Side-chain changes in a minibinder against ribosome maturation factor RimM

The starting design is a 65-residue minibinder that lays two helices and their connecting loop against strands and loops of ribosome maturation factor RimM from Myxococcia. The structures and binding effects described here are plausible, but all are computed rather than measured.

Target sequence: MKVPVTRDAEAVSWIELGVVAKPHGVSGELRIHVFNPESTLLQELGDVFLLGGDDEEPALVEILSTRPGPKCLLMRLAGVDSRDDAEALRGYLLCVPREALPPLEEGEFYHADLIGLEAFEGAEPIGKVIGVIDYPSVECLKIEVPGGFLEVPMLPEWLERVDTEEGKVHLRRLEEIPLQRRRG

Starting binder sequence: NNYFKITDRELFKIFQRIKRAFLEENPDKERGLPIGKRMYRLMIRTKEEGLTLEEIEKEILKILQ

The two are predicted to dock like this:
């Protein structure tokens, strides 16, 4: 069982997107059970890892085509050209490394990528994201700064953009955010 | 230091781009699980040995050839 684990970029964690349910027809098309039916990642990625049993290495394969089916996704993979090929893949997981997901498309990816980012206001570095606080009406970034920390709402008024590739988050109007100090 | 370490995201994108460019010009080349496993091994090797972009491209093309 693979549990997504958020860490610094030193560790690989797999995100499971779906599973091969069974062959569809005789020419190698697959019925895919998509774990998050609101996600279109499998239609957009172009490539995916197939994970079989624990003793089998993951394999990076090309997604040749997808089309909608009733409560499933119909998919063709490179090298899967017969019903026998498709049957051999029954039960295989379709996965990607967590970092291959588009930024901000999934909430888990968004939270996991936020911790450790360097925080800026304009060109000025101000501190580092050390957490995300989930209040009932708004999520806030917890930013460690000289003298304490800031709790910055993740709303357009204060959050300009997140740049996970450069490891930065760009903030604004921080004069409106009180500095919090703790003696212990 | 993390400045010199390629991320899984970057590696996935690099592999995808190089593979697709080659296969677009060579549509009859065989592909599938055996090639996919060799690609995975190269991705792991890249992370462990710190291959350069030029080395990665060379190795991917060897796998696809």
């Amino acid at each position: 069982m693979k549990v997504p684990v958020t860490r610094d970029a030193e560790a690989v964690s797999w995100i499971e997107l779906g599973v091969v349910a069974k062959p569809h027809g005789v020419s190698g098309e697959l019925r895919i059970h998509v774990f998050n039916p609101e996600s279109t990642l499998l239609q957009e990625l172009g490539d995916v890892f197939l994970l079989g049993g624990d003793d089998e290495e993951p394999a990076l394969v090309e997604i040749l085509s997808t089309r909608p089916g009733p409560k499933c996704l119909l998919m063709r993979l490179a090298g899967v050209d017969s019903r026998d090929d498709a049957e051999a893949l029954r039960g295989y997981l379709l996965c990607v490394p967590r970092e291959a997901l588009p930024p901000l498309e999934e909430g888990e990816f968004y939270h996991a990528d936020l911790i450790g980012l360097e925080a800026f206001e304009g060109a000025e570095p101000i501190g580092k994201v050390i957490g995300v606080i989930d209040y009932p009406s708004v999520e806030c970034l917890k930013i460690e700064v000289p003298g304490g920390f800031l709790e910055v709402p993740m709303l357009p008024e204060w959050l300009e953009r997140v740049d996970t590739e450069e490891g930065k988050v760009h903030l604004r109007r921080l004069e409106e955010i009180p500095l919090q100090r703790r003696r212990g | 230091n993390n400045y010199f370490k390629i991320t899984d995201r970057e590696l996935f994108k690099i592999f995808q781009r190089i593979k697709r460019a080659f296969l677009e010009e060579n549509p009859d080349k065989e592909r599938g699980l055996p090639i996919g496993k060799r690609m995975y091994r190269l991705m792991i090797r890249t992370k462990e040995e710190g291959l350069t972009l030029e080395e990665i491209e060379k190795e991917i093309l060897k796998i696809l050839q």

On binder helix 1, F12 rests against target D47, F49, L60 and A100. Binder K19, R20 and the loop residue R31 form salt bridges to an acidic patch made of target D47 and E62. On helix 2, binder G36 shares a backbone hydrogen bond with target L60, and binder Y40 lies against target W14, F49 and P58. Each mutant is built from, and compared with, the best design so far, called the baseline. All changes are in the binder.

With L23→Y on helix 1, predicted binding is sharply up on the starting design. Leucine only grazes target E62, whereas the longer tyrosine packs against it. Contacts also appear between binder F15 and target L60, binder K19 and target E62, and binder L33 and target A59, suggesting that the ring helps seat both helices. This mutant becomes the baseline.

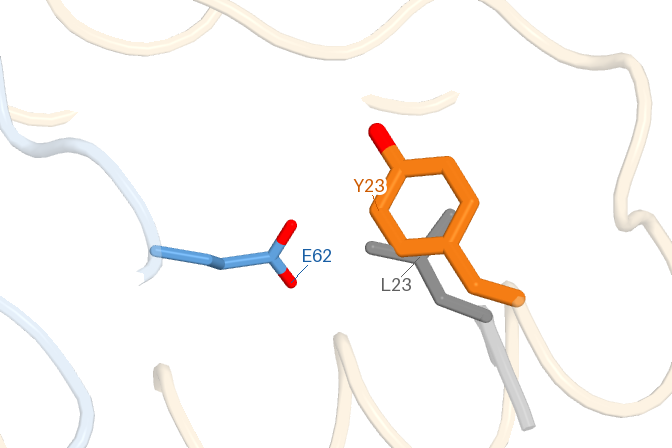
L23→Y beside target E62, with the old side chain in gray, the new one in orange and the target in blue. These views use one predicted model apiece and draw its polar contacts as dashes; the text counts only contacts that most of the models share.

When introduced into helix 2, Y40→L severely impairs predicted binding. Tyrosine spans target W14, F49 and P58, and with leucine the binder can no longer be placed reliably. A smaller, branched side chain probably cannot cover this largely aromatic surface as a flat ring does. Y40 stays.

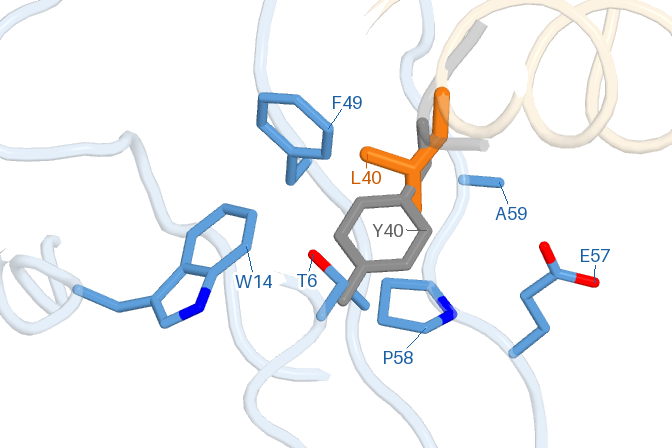
Y40→L near target W14, F49 and P58.

L33→F on helix 2 is predicted to be unfavorable for binding. Both side chains touch target L50, A59, V61 and L89, so the ring finds no new partner, while binder K19 loses its contact with target E62. The extra bulk may disturb the neighboring fit, and the baseline keeps leucine.

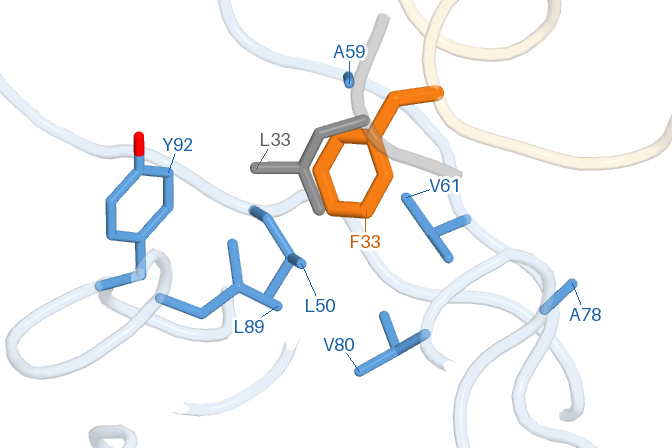
L33→F among target L50, A59, V61 and L89.

For Y23→R, the computed effect on binding is strongly unfavorable. The tyrosine that lay against target E62 is gone, and no dependable binding arrangement emerges. Although arginine could in principle pair with glutamate, the comparison with both leucine and arginine suggests that this site prefers the shape of tyrosine. The change is dropped.

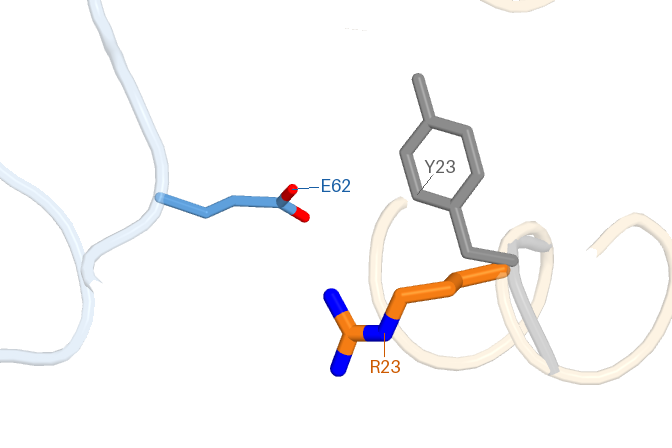
Y23→R beside target E62, with the mutant laid onto the baseline pose.

Set against the baseline, F12→H with G36→N leaves a large predicted advantage with the baseline. Binder F12 had occupied the mostly nonpolar patch around target F49 and L60, and binder G36 had bonded to the backbone of target L60. The mutant's placement is uncertain. Histidine may be too polar, or asparagine may crowd the close approach that glycine allows, but the pair does not separate these explanations. Neither is kept.

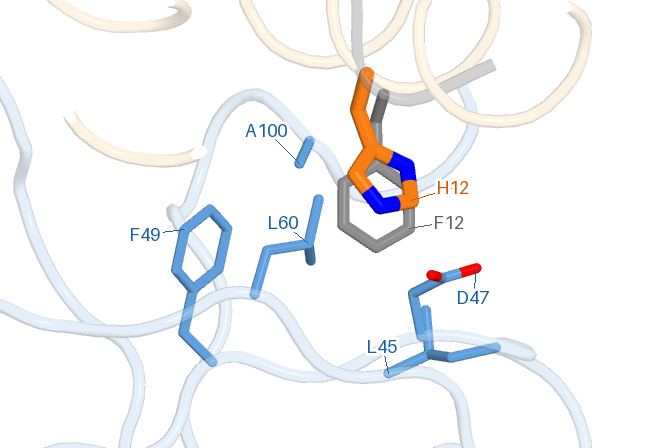
F12→H near target D47, F49 and L60, with the mutant laid onto the baseline pose.

With D8→Y and Y40→I on the binder, predicted binding is far down, and the baseline stands. Binder D8, on helix 1, had touched target P97 and E99, so replacing it removes a negative charge close to that glutamate. Even so, the mutant has no well-defined position on the target. Losing the ring at binder position 40 is a likely cause, given the leucine result, though D8→Y may contribute.

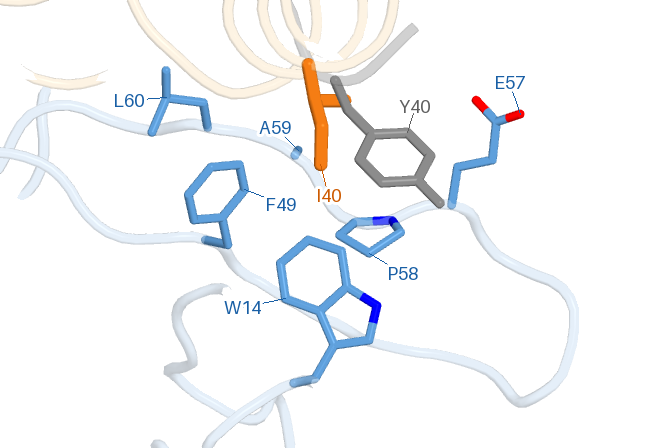
Y40→I near target W14, F49 and P58.

Introduced together, K19→N and M43→R greatly weaken modelled binding. Asparagine cannot keep the lysine's salt bridge to target D47, and arginine brings a charge to the helix 2 site where methionine met nonpolar target V12, F49 and P97. Either could explain why the complex is not modelled with confidence, and both are discarded.

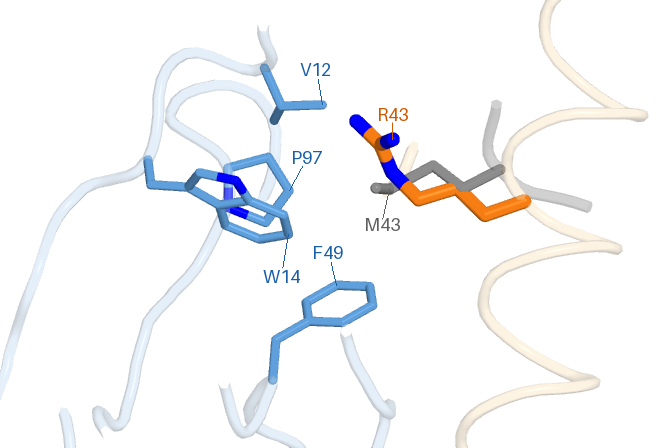
M43→R near target V12, W14, F49 and P97.

R9→H with G32→Q is highly unfavorable for predicted binding. Binder R9 had reached from helix 1 to target A100, P102 and P103, while binder G32, in the loop, only brushed target L60, V61, A78 and G79. Glutamine might crowd that space or strain the loop, but there is no trustworthy pose from which to assign the loss. The baseline is unchanged.

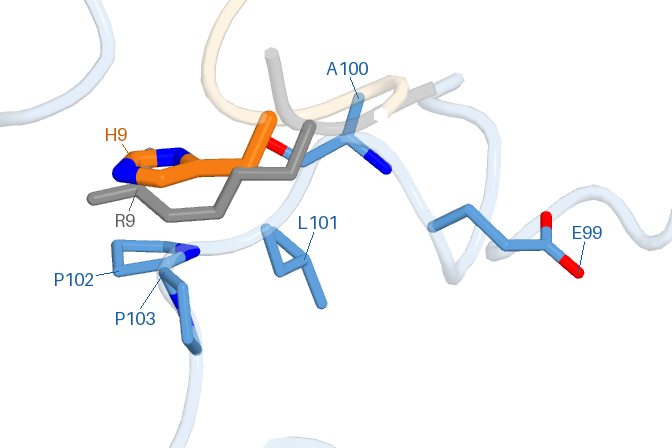
R9→H beside target A100, P102 and P103.

For D8→L with Y23→F, the expected effect is a large loss of binding. Leucine still touches target E99, without the charge repulsion, but no longer meets target P97. Phenylalanine makes no lasting contact where tyrosine met target E62, and the contacts of binder K19 with target E62 and binder L33 with target A59 disappear. This points to a role for the tyrosine hydroxyl, although the paired change prevents a firm assignment. Neither is carried forward.

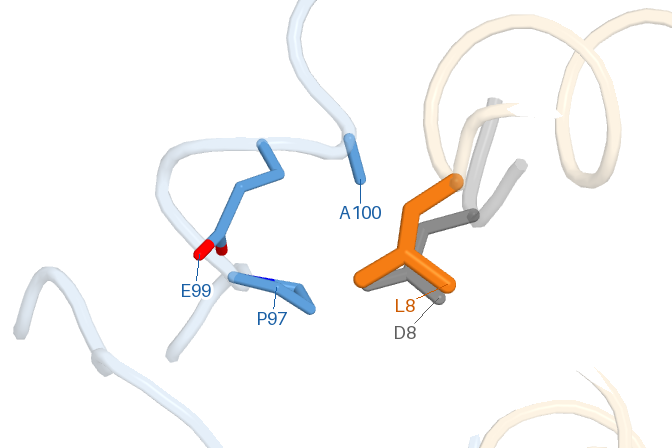
D8→L beside target P97, E99 and A100.

Between the baseline and G36→N with Y40→K, predicted binding favors the baseline by a wide margin. These helix 2 changes add a side chain at the backbone contact with target L60 and put a flexible, charged chain where a ring covered target W14, F49 and P58. No reliable pose results. Both plausibly do harm, and both are set aside.

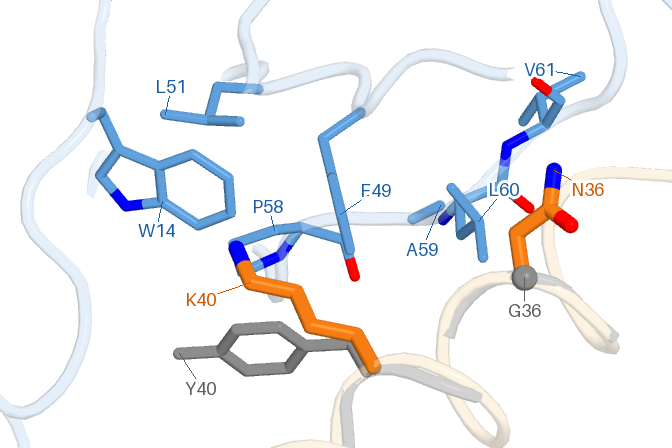
Y40→K and G36→N near target W14, F49, P58 and L60, with the mutant laid onto the baseline pose.

With R31→H in the binder loop, computed binding falls steeply. Histidine keeps the contact with target A78 but loses the salt bridge to target E62, presumably because it is shorter and mostly uncharged. Binder K19 also parts from target E62, and binder L33 from target L50 and A59. The arginine appears to hold this end of the interface in place, and it is retained.

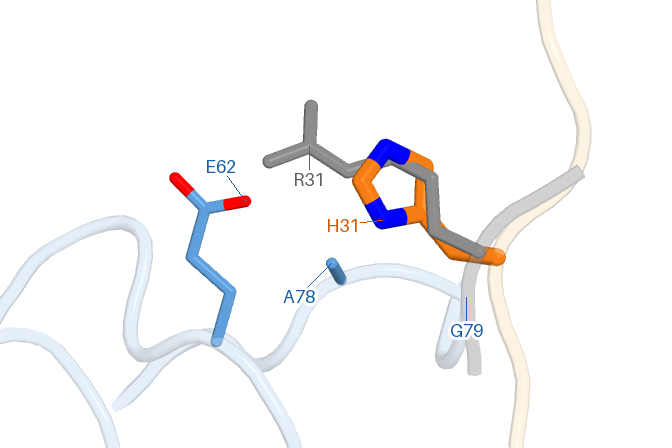
R31→H near target E62, A78 and G79, with the baseline laid onto the mutant pose.

When introduced into helix 1, R9→Y and F15→M improve predicted binding. Tyrosine lies against target E99 instead of the arginine's partners A100, P102 and P103, and methionine preserves the contact with target L60. The binder shifts, so that its F12 trades target A100 for L45 and V96, and its D8 leaves the like-charged target E99 and meets target V12. Better nonpolar packing and less repulsion may explain the gain, which cannot be credited to either change alone. Both enter the baseline.

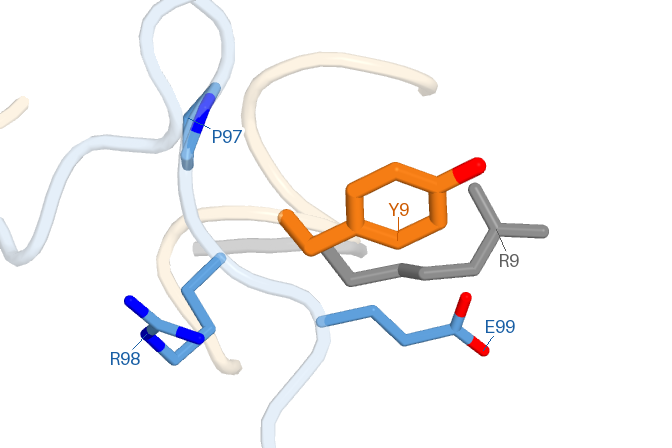
R9→Y beside target P97, R98 and E99, with the previous baseline laid onto the mutant pose.

Q16→H with E48→K is favorable for predicted binding. On helix 1, glutamine had only rested against target D47, whereas histidine hydrogen-bonds to it and also contacts target G46. On helix 2, glutamate had no stable partner and lysine just reaches target E10, though its charge may suit that acidic neighbor. Binder K19, Y23 and R31 gain packing against target E62, while binder K47 loses target A11. The contacts point more toward histidine, without isolating it. Both changes are carried forward.

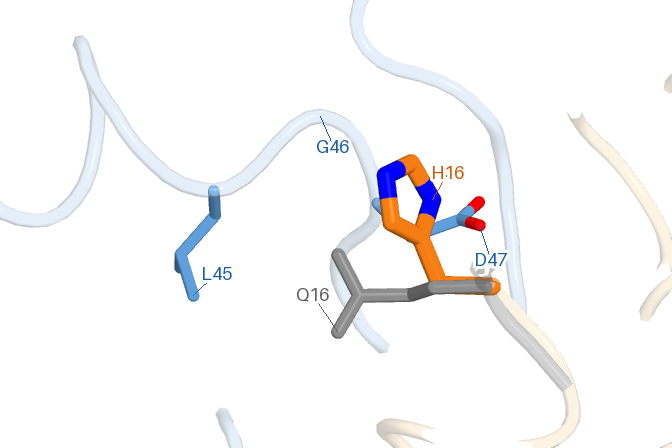
Q16→H beside target L45, G46 and D47, with the previous baseline laid onto the mutant pose.

For Y9→R with K19→L, the modelled effect on binding is strongly unfavorable. Arginine contacts target A100 and P102 and hydrogen-bonds to the backbone of target L101, but leucine gives up the salt bridge to target D47 and the packing against target E62. Binder D8 returns to target E99, and binder F12 exchanges target L45 and P97 for A100. The added hydrogen bond apparently does not offset these losses, and the baseline holds.

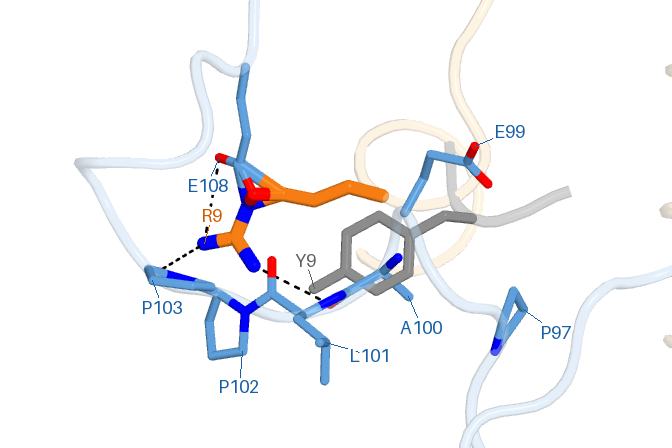
Y9→R near target E99, A100, L101 and P102.

K19→L alone, compared with the baseline, gives the baseline the predicted advantage. In a shifted pose, leucine packs against target L60 instead of pairing with target D47. Binder R20 gains a salt bridge to target E62, but binder Y23 and R31 lose their packing there, and binder M43 leaves target V12. Lysine is kept, as its charge seems to matter. The loss is smaller than with Y9→R included, which suggests that tyrosine is preferable at binder position 9, at least alongside L19.

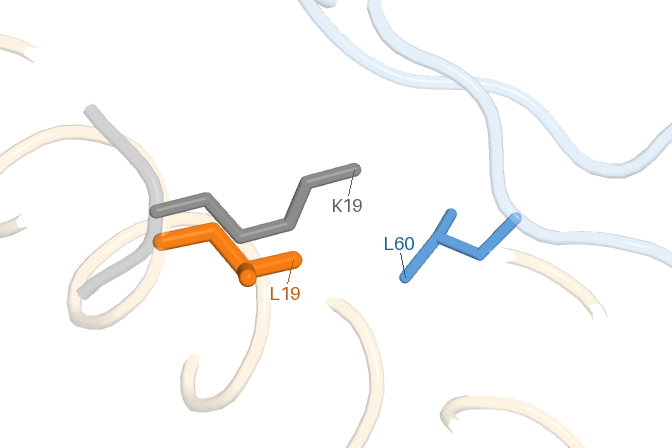
K19→L beside target L60, with the baseline laid onto the mutant pose.

The best design overall carries R9→Y, F15→M, Q16→H, L23→Y and E48→K. Its predicted binding is far better than that of the start, and its interface is modelled with confidence.

Final binder sequence: NNYFKITDYELFKIMHRIKRAFYEENPDKERGLPIGKRMYRLMIRTKKEGLTLEEIEKEILKILQ

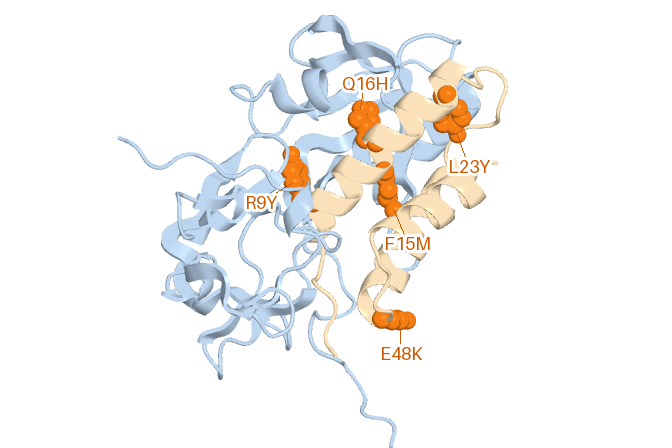
The final complex, with the target in pale blue, the binder in pale orange and the side chains that differ from the start as orange spheres.

The predictions favor a binder that meets the acidic patch at target D47 and E62 with long, positive side chains at binder positions 19 and 31, supported by tyrosine at 23. Beside this patch, they favor aromatic and nonpolar cover: binder F12 and M15 against target L60, binder Y40 across target W14, F49 and P58, and binder M43 against target V12 and F49. Binder Y9, M15, H16 and K48 are favored as members of pairs, so their individual value is less certain.

The clearest things to avoid in the binder are leucine at 19 or 40, leucine or arginine at 23, histidine at 31 and the bulkier phenylalanine at 33. Paired changes also argue, less directly, for keeping glycine at 32 and 36, the hydroxyl at 23, and nonpolar side chains at 12 and 43.